Reshaping a minibinder against a Spo0A C-terminal domain

A tyrosine on one of the target's helices offers a broad aromatic ring amid acidic and basic side chains, with a short loop nearby. The target is a Ruminococcus protein containing the C-terminal domain of the sporulation initiation factor Spo0A, and the binder is a 79-residue helical miniprotein. All structures and outcomes here are computed predictions, with nothing measured in a laboratory.

Target sequence: MKKVTEAEVYKLLVRIGVSAGYTGIDYIIRAVFAINAGKVDNLGEVYDIIAKEDNIKSGAVERNIRTAINRAYEHRPRIFSELFSIDSKPTNKLFIYAVVNYFRYGKVGKA

Starting binder: QLRFFNANGYMTPEELVRSARAIIRAARRAPKSDSIRRVLRRLEEALRKIEAQPEPPEDDLYLLAYLAGRLARLVRRAQ

In silico complex, binder last:
């Protein structure tokens, strides 16, 4: 039996250009795991959970994620298209669920 | 500022381990929230696992980098 790990998600995010130096990478990983585990069903709830754990505002969580995704897309737009079929700058929701699906169902028909 | 291991070889495994030790020391001196305590414990465990292996797997190093970065940010915020 194979389970996705934090290391695997971190590696993917770095590969696609999400900087390890940005706070947003941590929040993206925690969002992916929260959704993948089925414990939450929307990003607003995810942001609230992370914000509570880190004693910050939910708006700051959202903003850090958005900044990290936007920077990654600006630097490496082709890999977004190749891995996720994302052809324009994505919303947080589109990107985070793309990553969840990547690990849940595999890379286009791989599980 | 701490640096993190990534696929581009930004930091060597040795530099990453040294950085992780430095953040552990900083976290031990910081005011401790539940998040700091939890992440510190995880980072210490990840480091022990790496130090027990002559050639630690790449995924162990990625986990160390992730936890070190997360702890560093929590500690900075607590100050």
């Amino acid at each position: 039996m194979k389970k996705v790990t934090e290391a695997e998600v971190y590696k993917l995010l770095v590969r696609i250009g999400v900087s390890a130096g940005y706070t947003g990478i941590d929040y993206i990983i925690r969002a992916v795991f929260a959704i993948n585990a089925g414990k939450v069903d929307n990003l607003g709830e995810v942001y609230d959970i992370i914000a509570k754990e880190d004693n910050i505002k939910s708006g700051a969580v959202e903003r850090n994620i958005r900044t990290a995704i936007n920077r990654a897309y600006e630097h490496r737009p082709r890999i977004f298209s190749e891995l996720f079929s994302i052809d324009s700058k994505p919303t947080n929701k589109l990107f985070i669920y793309a990553v969840v699906n990547y690990f849940r169902y595999g890379k286009v028909g791989k599980a | 500022q701490l640096r993190f291991f990534n696929a581009n070889g930004y930091m060597t495994p040795e530099e990453l381990v040294r950085s992780a030790r430095a953040i552990i020391r900083a976290a031990r001196r910081a005011p401790k929230s539940d998040s700091i305590r939890r992440v510190l414990r995880r980072l210490e465990e990840a480091l022990r696992k790496i130090e027990a292996q002559p050639e630690p797997p790449e995924d162990d190093l990625y986990l160390l980098a992730y936890l070190a970065g997360r702890l560093a940010r929590l500690v900075r915020r607590a100050q």

At the start, the binder's third helix supplies most of the interface. Its Y62, A65 and Y66 gather around that tyrosine, target Y10, while its E58 and D59 pair with target K11. Each candidate makes substitutions in the running best binder and is compared with it.

The first candidate changes Y to K at position 66, and predicted binding is much weaker. The tyrosine lies against target E6, Y10, D26 and I29 and hydrogen-bonds to D26. With lysine, the binder has no reliable placement. A flexible cation might suit the nearby acids, but apparently cannot replace the ring and its hydroxyl.

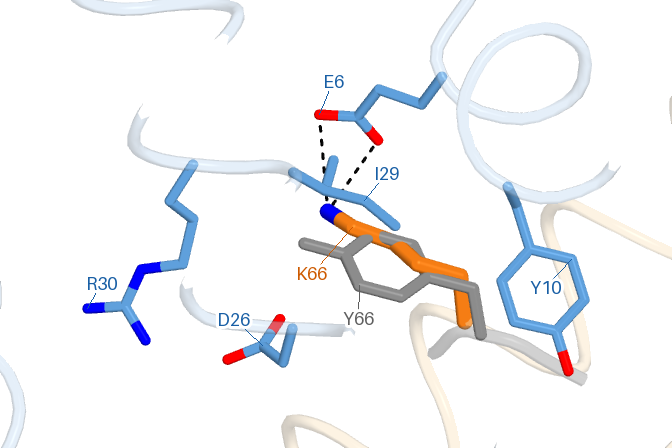
Y to K at position 66, with the old side chain gray, the new one orange, and target E6, Y10, D26, I29 and R30 blue. Here and below, any dashes link polar atoms that lie close in one sampled model; some don't hold up in repeat predictions, and the text doesn't count them.

Next come R to I at position 38, R to S at 42, R to M at 73 and L to Q at 74, together predicted to destabilize the complex greatly. Binder R38 has no steady contact, but R42 forms a salt bridge with target E6, R73 rests on target T23, and L74 meets target D54. The variant's pose is uncertain, and no single loss can be blamed.

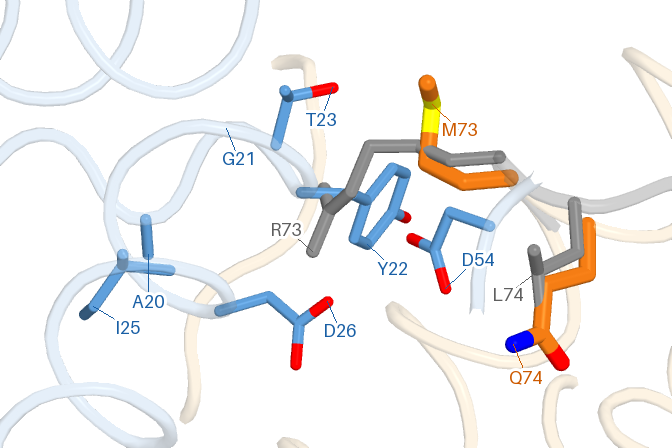
R to M at position 73 and L to Q at 74, near target T23, D26 and D54.

Changing E to Y at position 58 weakens predicted binding. The salt bridge to target K11 disappears, the tyrosine finds no lasting partner, and binder L74 loses contact with target D54. This position seems to benefit more from negative charge than from aromatic bulk.

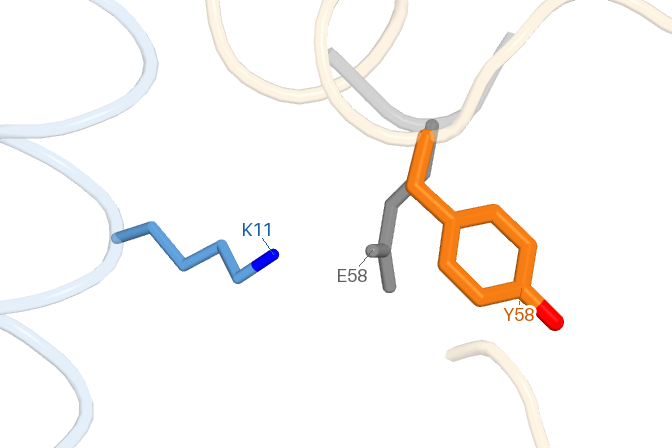
E to Y at position 58, beside target K11.

A candidate with F to N at position 5, A to N at 65, R to V at 73 and R to G at 77 is predicted to be highly damaging. Beforehand, binder F5 grazes target Y10, A65 sits against that ring, and the arginines lean on target T23 and I56. Shortening both arginines may remove useful surface, but there is no dependable pose in which to check.

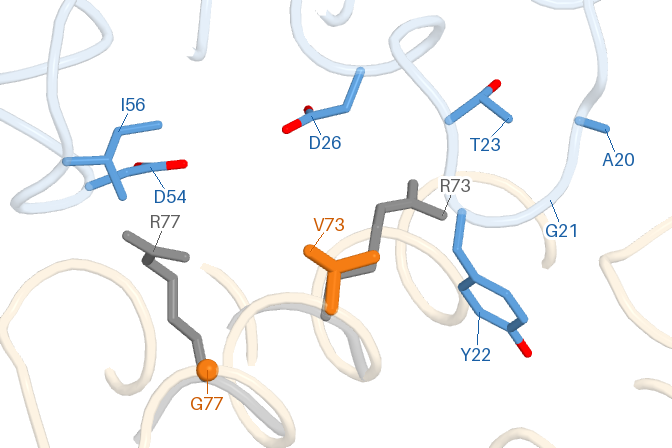
R to V at position 73 and R to G at 77, with target T23, D54 and I56.

With R to M at position 38, Y to I at 66, R to L at 70 and L to I at 74, predicted binding is far weaker. The binder cannot be placed with confidence. Target D26 normally takes a hydrogen bond from binder Y66 and a salt bridge from R70, and hydrocarbon side chains can provide neither, which plausibly contributes.

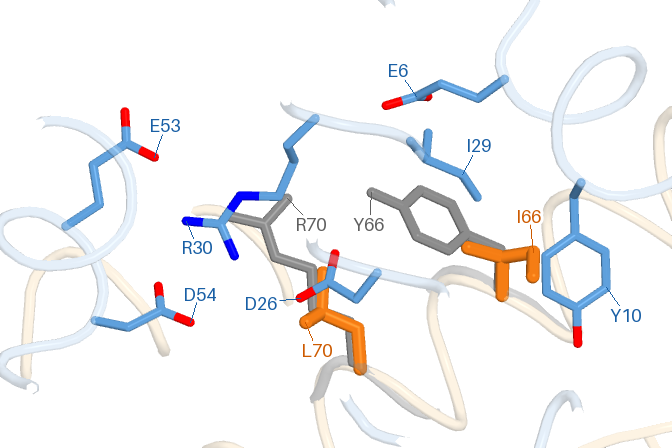
Y to I at position 66 and R to L at 70, laid onto the earlier pose beside target Y10, D26 and R30.

Combining Y to H at position 62, L to Q at 63 and Y to S at 66 is predicted to destabilize the complex severely. Binder L63 only brushes the target, whereas Y62 covers target A7, Y10 and K11. Both tyrosines flanking target Y10 become smaller at once, a likely reason that no clear binding arrangement emerges.

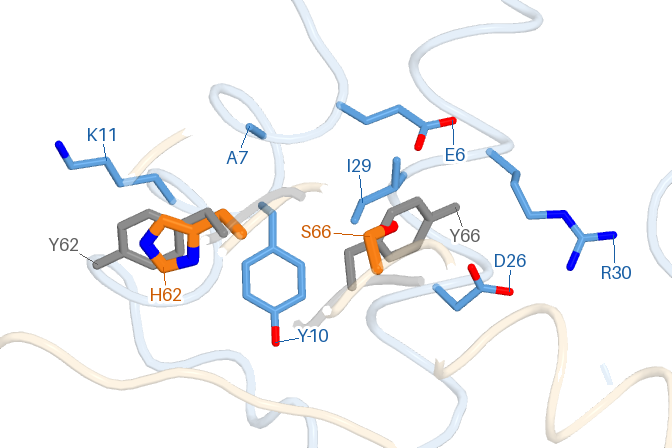
Y to S at position 66 and Y to H at 62, with target A7, Y10, K11 and D26.

The substitution N to T at position 6 is predicted to be advantageous. In this binder loop, asparagine has no steady partner, while threonine lightly touches target Y10, A20 and G21. Neighboring binder F5 also gains a backbone hydrogen bond to target Y10. The branched threonine may favor a loop shape that presents the backbone to the target. This candidate becomes the running best.

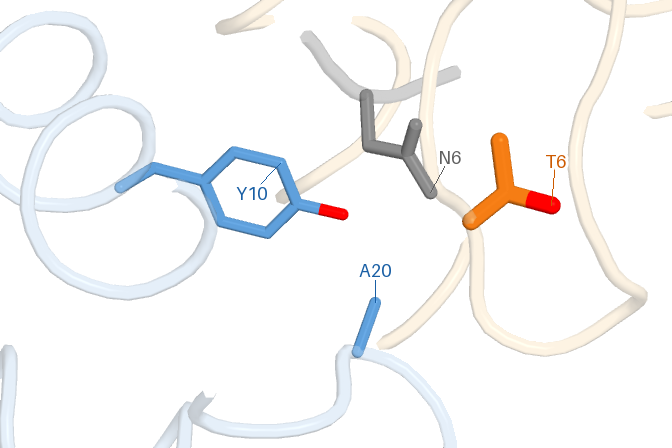
N to T at position 6, with the old binder laid onto the new pose near target Y10 and A20.

The next candidate carries T to I at position 6, A to S at 7, Y to S at 62 and R to K at 70, and its predicted binding is much weaker. Binder I6 now leans on target Y10 and K70 keeps the salt bridge to target D26, but S62 no longer reaches Y10. Binder S35 and R77 also lose their contacts, though E58 and R73 gain some packing. The missing ring is a reasonable suspect, but is not tested alone.

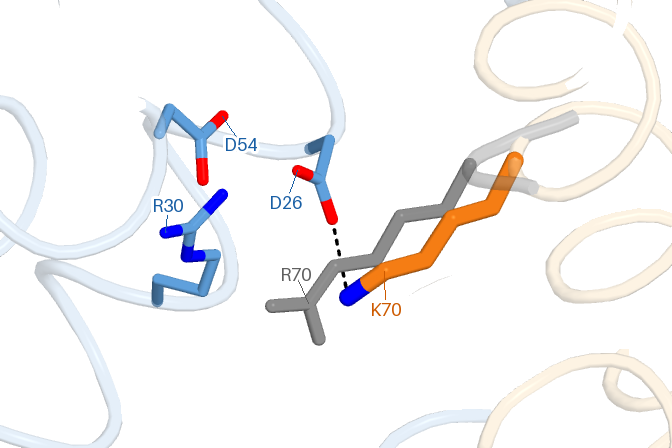
R to K at position 70, among target D26, R30 and D54.

On its own, L to Y at position 63 is predicted to be very damaging. Leucine skims target E6 and A7. Tyrosine presses more fully against E6, while binder Y62 loses its contact with target A7. The larger ring may nudge the helix out of place, so an added contact can come at a neighbor's expense.

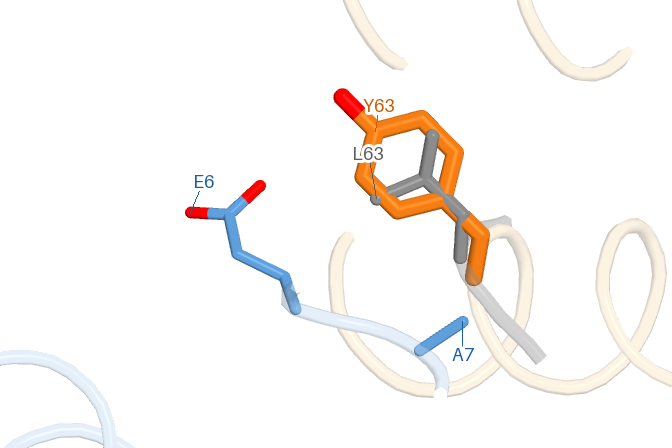
L to Y at position 63, next to target E6 and A7.

Together, S to N at position 19, A to N at 30, S to A at 35 and A to H at 65 give weaker predicted binding. The first two positions stay out of steady contact, and A35 loses serine's hydrogen bond to the backbone of target E53. Binder H65 gains a hydrogen bond to target Y10, but F5 loses its own, and Y62 parts from target A7. Histidine may be competing with the binder loop for Y10.

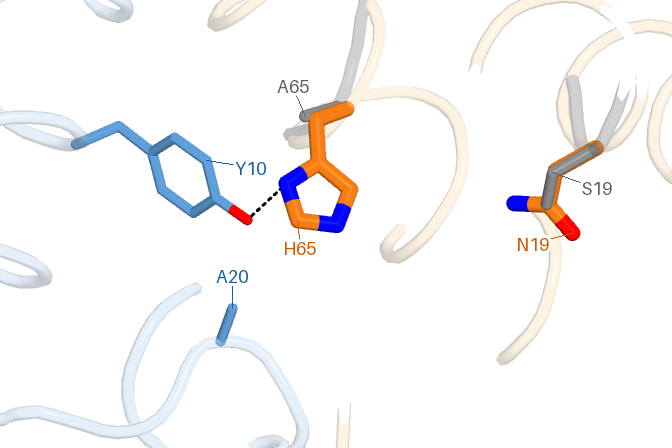
A to H at position 65 and S to N at 19, with target Y10 and A20.

Substituting S to H at position 35, R to N at 42, R to Q at 73 and R to Y at 77 is predicted to destabilize the complex sharply. In the running best, binder S35 and R73 hydrogen-bond to the target backbone at E53 and A20, R42 pairs with target E6, and R77 lies on target I56. Altering these scattered supports together leaves the pose unresolved.

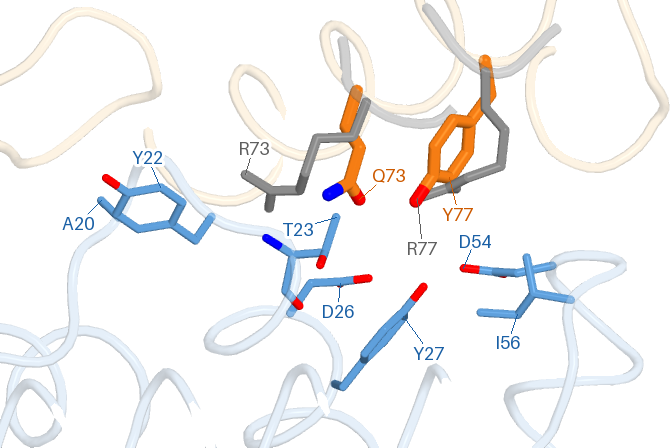
R to Q at position 73 and R to Y at 77, near target A20, T23 and I56.

After A to V at position 7 of the binder, predicted binding is weaker. Alanine just reaches target A20 and G21, and valine makes fuller contact with G21. The contacts do not explain the decline.

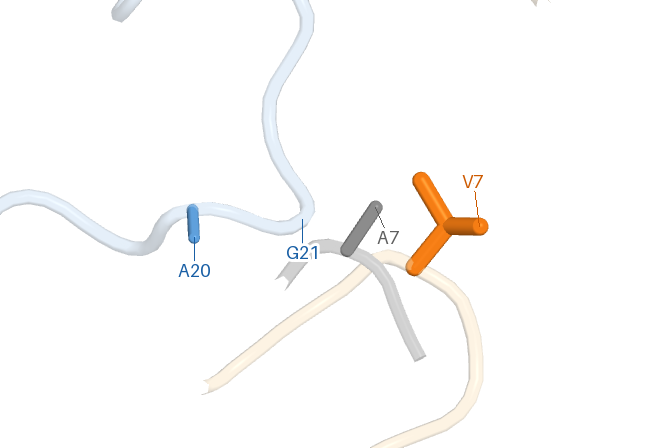
A to V at binder position 7, facing target A20 and G21.

The set L to E at position 63, Y to F at 66 and R to A at 77 is predicted to be strongly damaging. Binder F66 still meets target E6, Y10 and I29 but, lacking the hydroxyl, loses D26. Binder A77 falls short of target I56, and E63 brings negative charge to a position near target E6. Although binder R70 gains a salt bridge to E6, S35 loses its hydrogen bond, and D59 and Y62 leave target A7. Any of these could contribute.

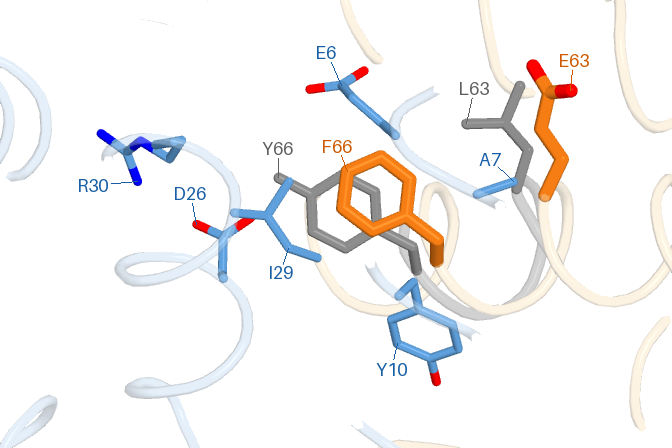
Y to F at position 66 and L to E at 63, with target E6, A7, Y10 and D26.

Another candidate joins Y to L at position 62, A to N at 65, A to S at 68 and R to Q at 77, making predicted binding far weaker. Binder L62 misses target A7, Q77 only grazes target D54 and I56, and E58 loses its salt bridge. Binder N65 hydrogen-bonds to target Y10, while F5 gives up its bond there and shifts from target V14 to A20. As with histidine, a polar group at 65 may displace the loop.

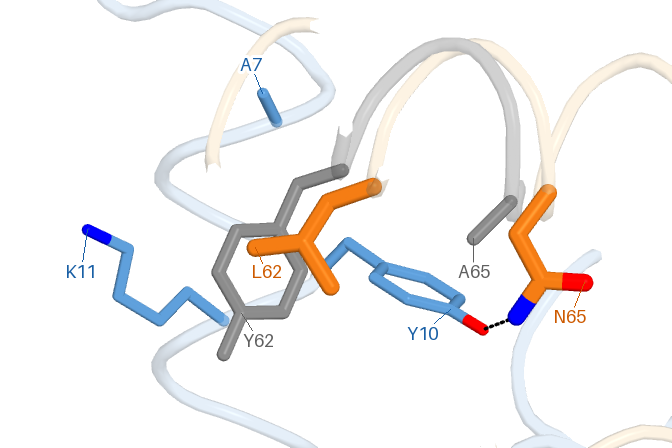
Y to L at position 62 and A to N at 65, beside target A7, Y10 and K11.

The combination of F to D at position 5, V to T at 39 and A to S at 68 is predicted to stabilize the complex. Binder D5 keeps both the backbone hydrogen bond to target Y10 and the contact with target V14, so neither seems to need a ring. Positions 39 and 68 have no steady target contact before or after, leaving the gain unexplained. All three substitutions pass into the running best.

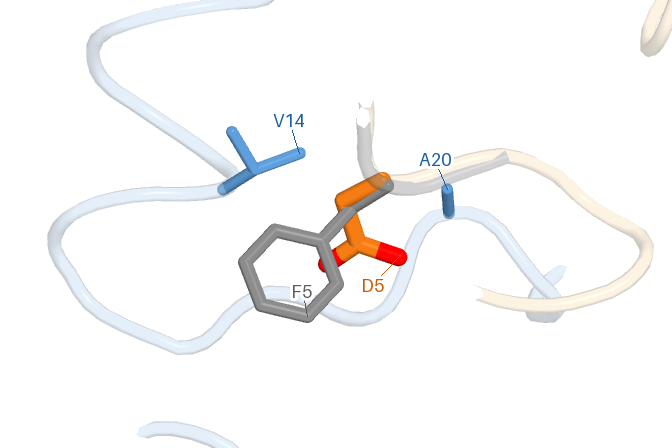
F to D at position 5, near target V14 and A20.

With L to Q at position 63, A to F at 65 and R to Q at 77, predicted binding is much weaker. Binder Q63 hydrogen-bonds to target E6, and R73 gains salt bridges to target D26 and D54. However, binder D5 loses target Y10 and V14, S35 loses its hydrogen bond, and Q77 leaves target I56. The bulky F65 stays against Y10 and may crowd out the loop.

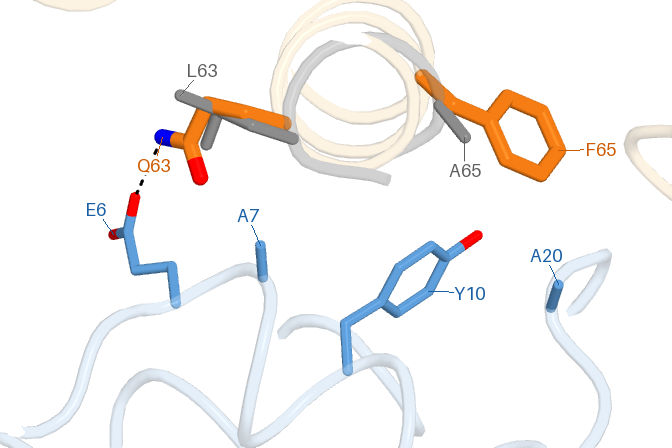
L to Q at position 63 and A to F at 65, with target E6, A7, Y10 and A20.

A candidate bearing L to R at position 2, M to L at 11, P to A at 31 and S to E at 35 is predicted to be advantageous. The first three lie in loops without steady target contact. Binder E35 gives up the hydrogen bond to the target backbone and sits near the like charges of target E53 and D54, which would ordinarily be unfavorable. The contacts do not account for the result, and all four substitutions are carried forward as the running best.

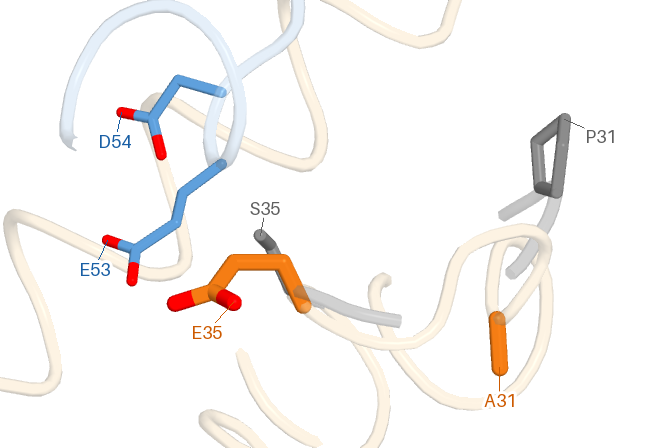
S to E at position 35 and P to A at 31, with target E53 and D54.

Changing D to E at position 59 is predicted to be tolerated, with binding about the same. The longer acid keeps its contact with target A7, loses the salt bridge to target K11, moves clear of target E8 and hydrogen-bonds to target T5. Meanwhile, binder E58 settles against K11. These effects may cancel, and the running best retains D59.

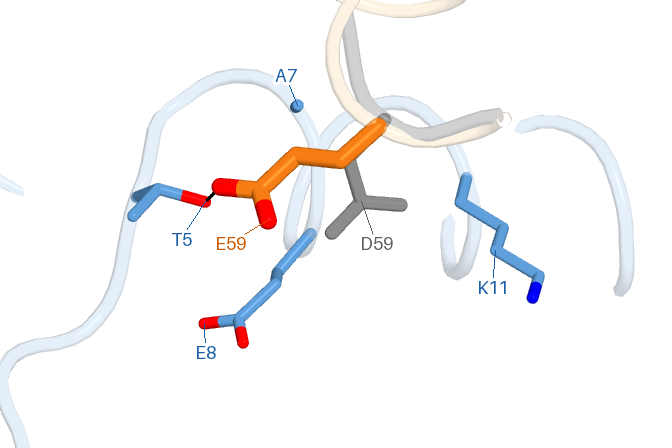
D to E at position 59, among target T5, A7, E8 and K11.

Introducing T to I at position 6, L to Y at 63, A to M at 65 and R to W at 73 is predicted to destabilize the complex greatly. No trustworthy pose remains. The set enlarges binder residues next to target Y10, replaces the arginine that bonds to the backbone of target A20, and includes Y63, already predicted to be damaging alone.

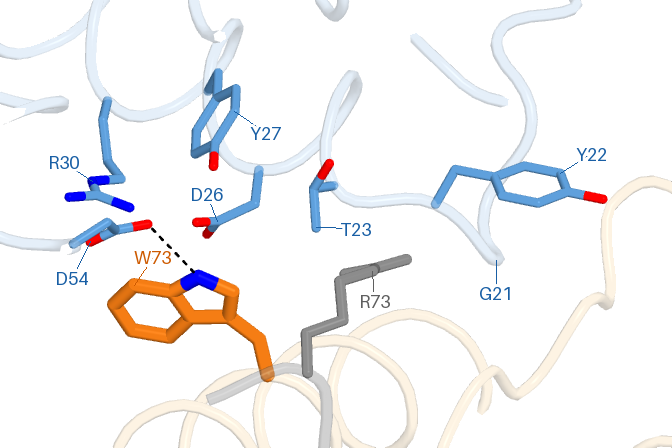
R to W at position 73, near target G21, Y22, T23 and D26.

The overall best design carries R2, D5, T6, L11, A31, E35, T39 and S68. Its predicted binding is far stronger than that of the starting binder, and its interface is modelled with confidence.

Final binder: QRRFDTANGYLTPEELVRSARAIIRAARRAAKSDEIRRTLRRLEEALRKIEAQPEPPEDDLYLLAYLSGRLARLVRRAQ

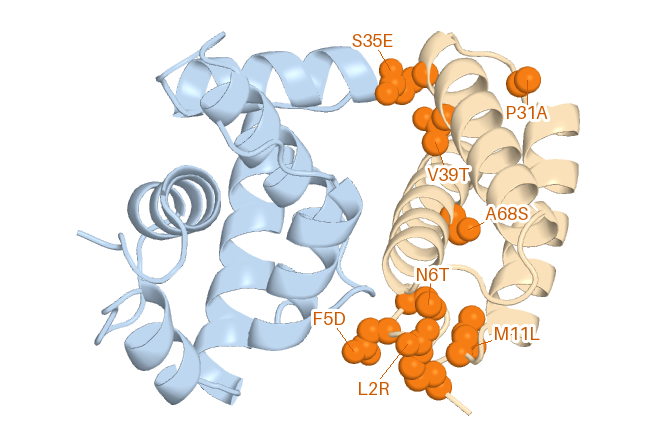
The final complex, with the target pale blue, the binder pale orange, and side chains that differ from the start as orange spheres.

The predictions favor a binder that surrounds target Y10 with tyrosines at 62 and 66, a small alanine at 65, and a loop whose backbone at 5 can hydrogen-bond to it. Threonine at 6 appears to support that loop and is the only substitution predicted to help on its own. Around this center, they favor acids at 58 and 59 near target K11, with either D or E at 59, and the Y66 hydroxyl and a positive charge at 70 facing target D26. Arginines at 42, 73 and 77 serve target E6, the A20 to T23 stretch, and I56, although the evidence for these, and for 62, 65 and 70, comes only from grouped substitutions.

The predictions disfavor lysine at binder position 66, tyrosine at 58 or 63, and valine at 7, and every candidate that enlarges 65 fares worse. They favor leaving the contact face of the third helix intact and varying the loops and peripheral positions, with each new contact weighed against those it displaces.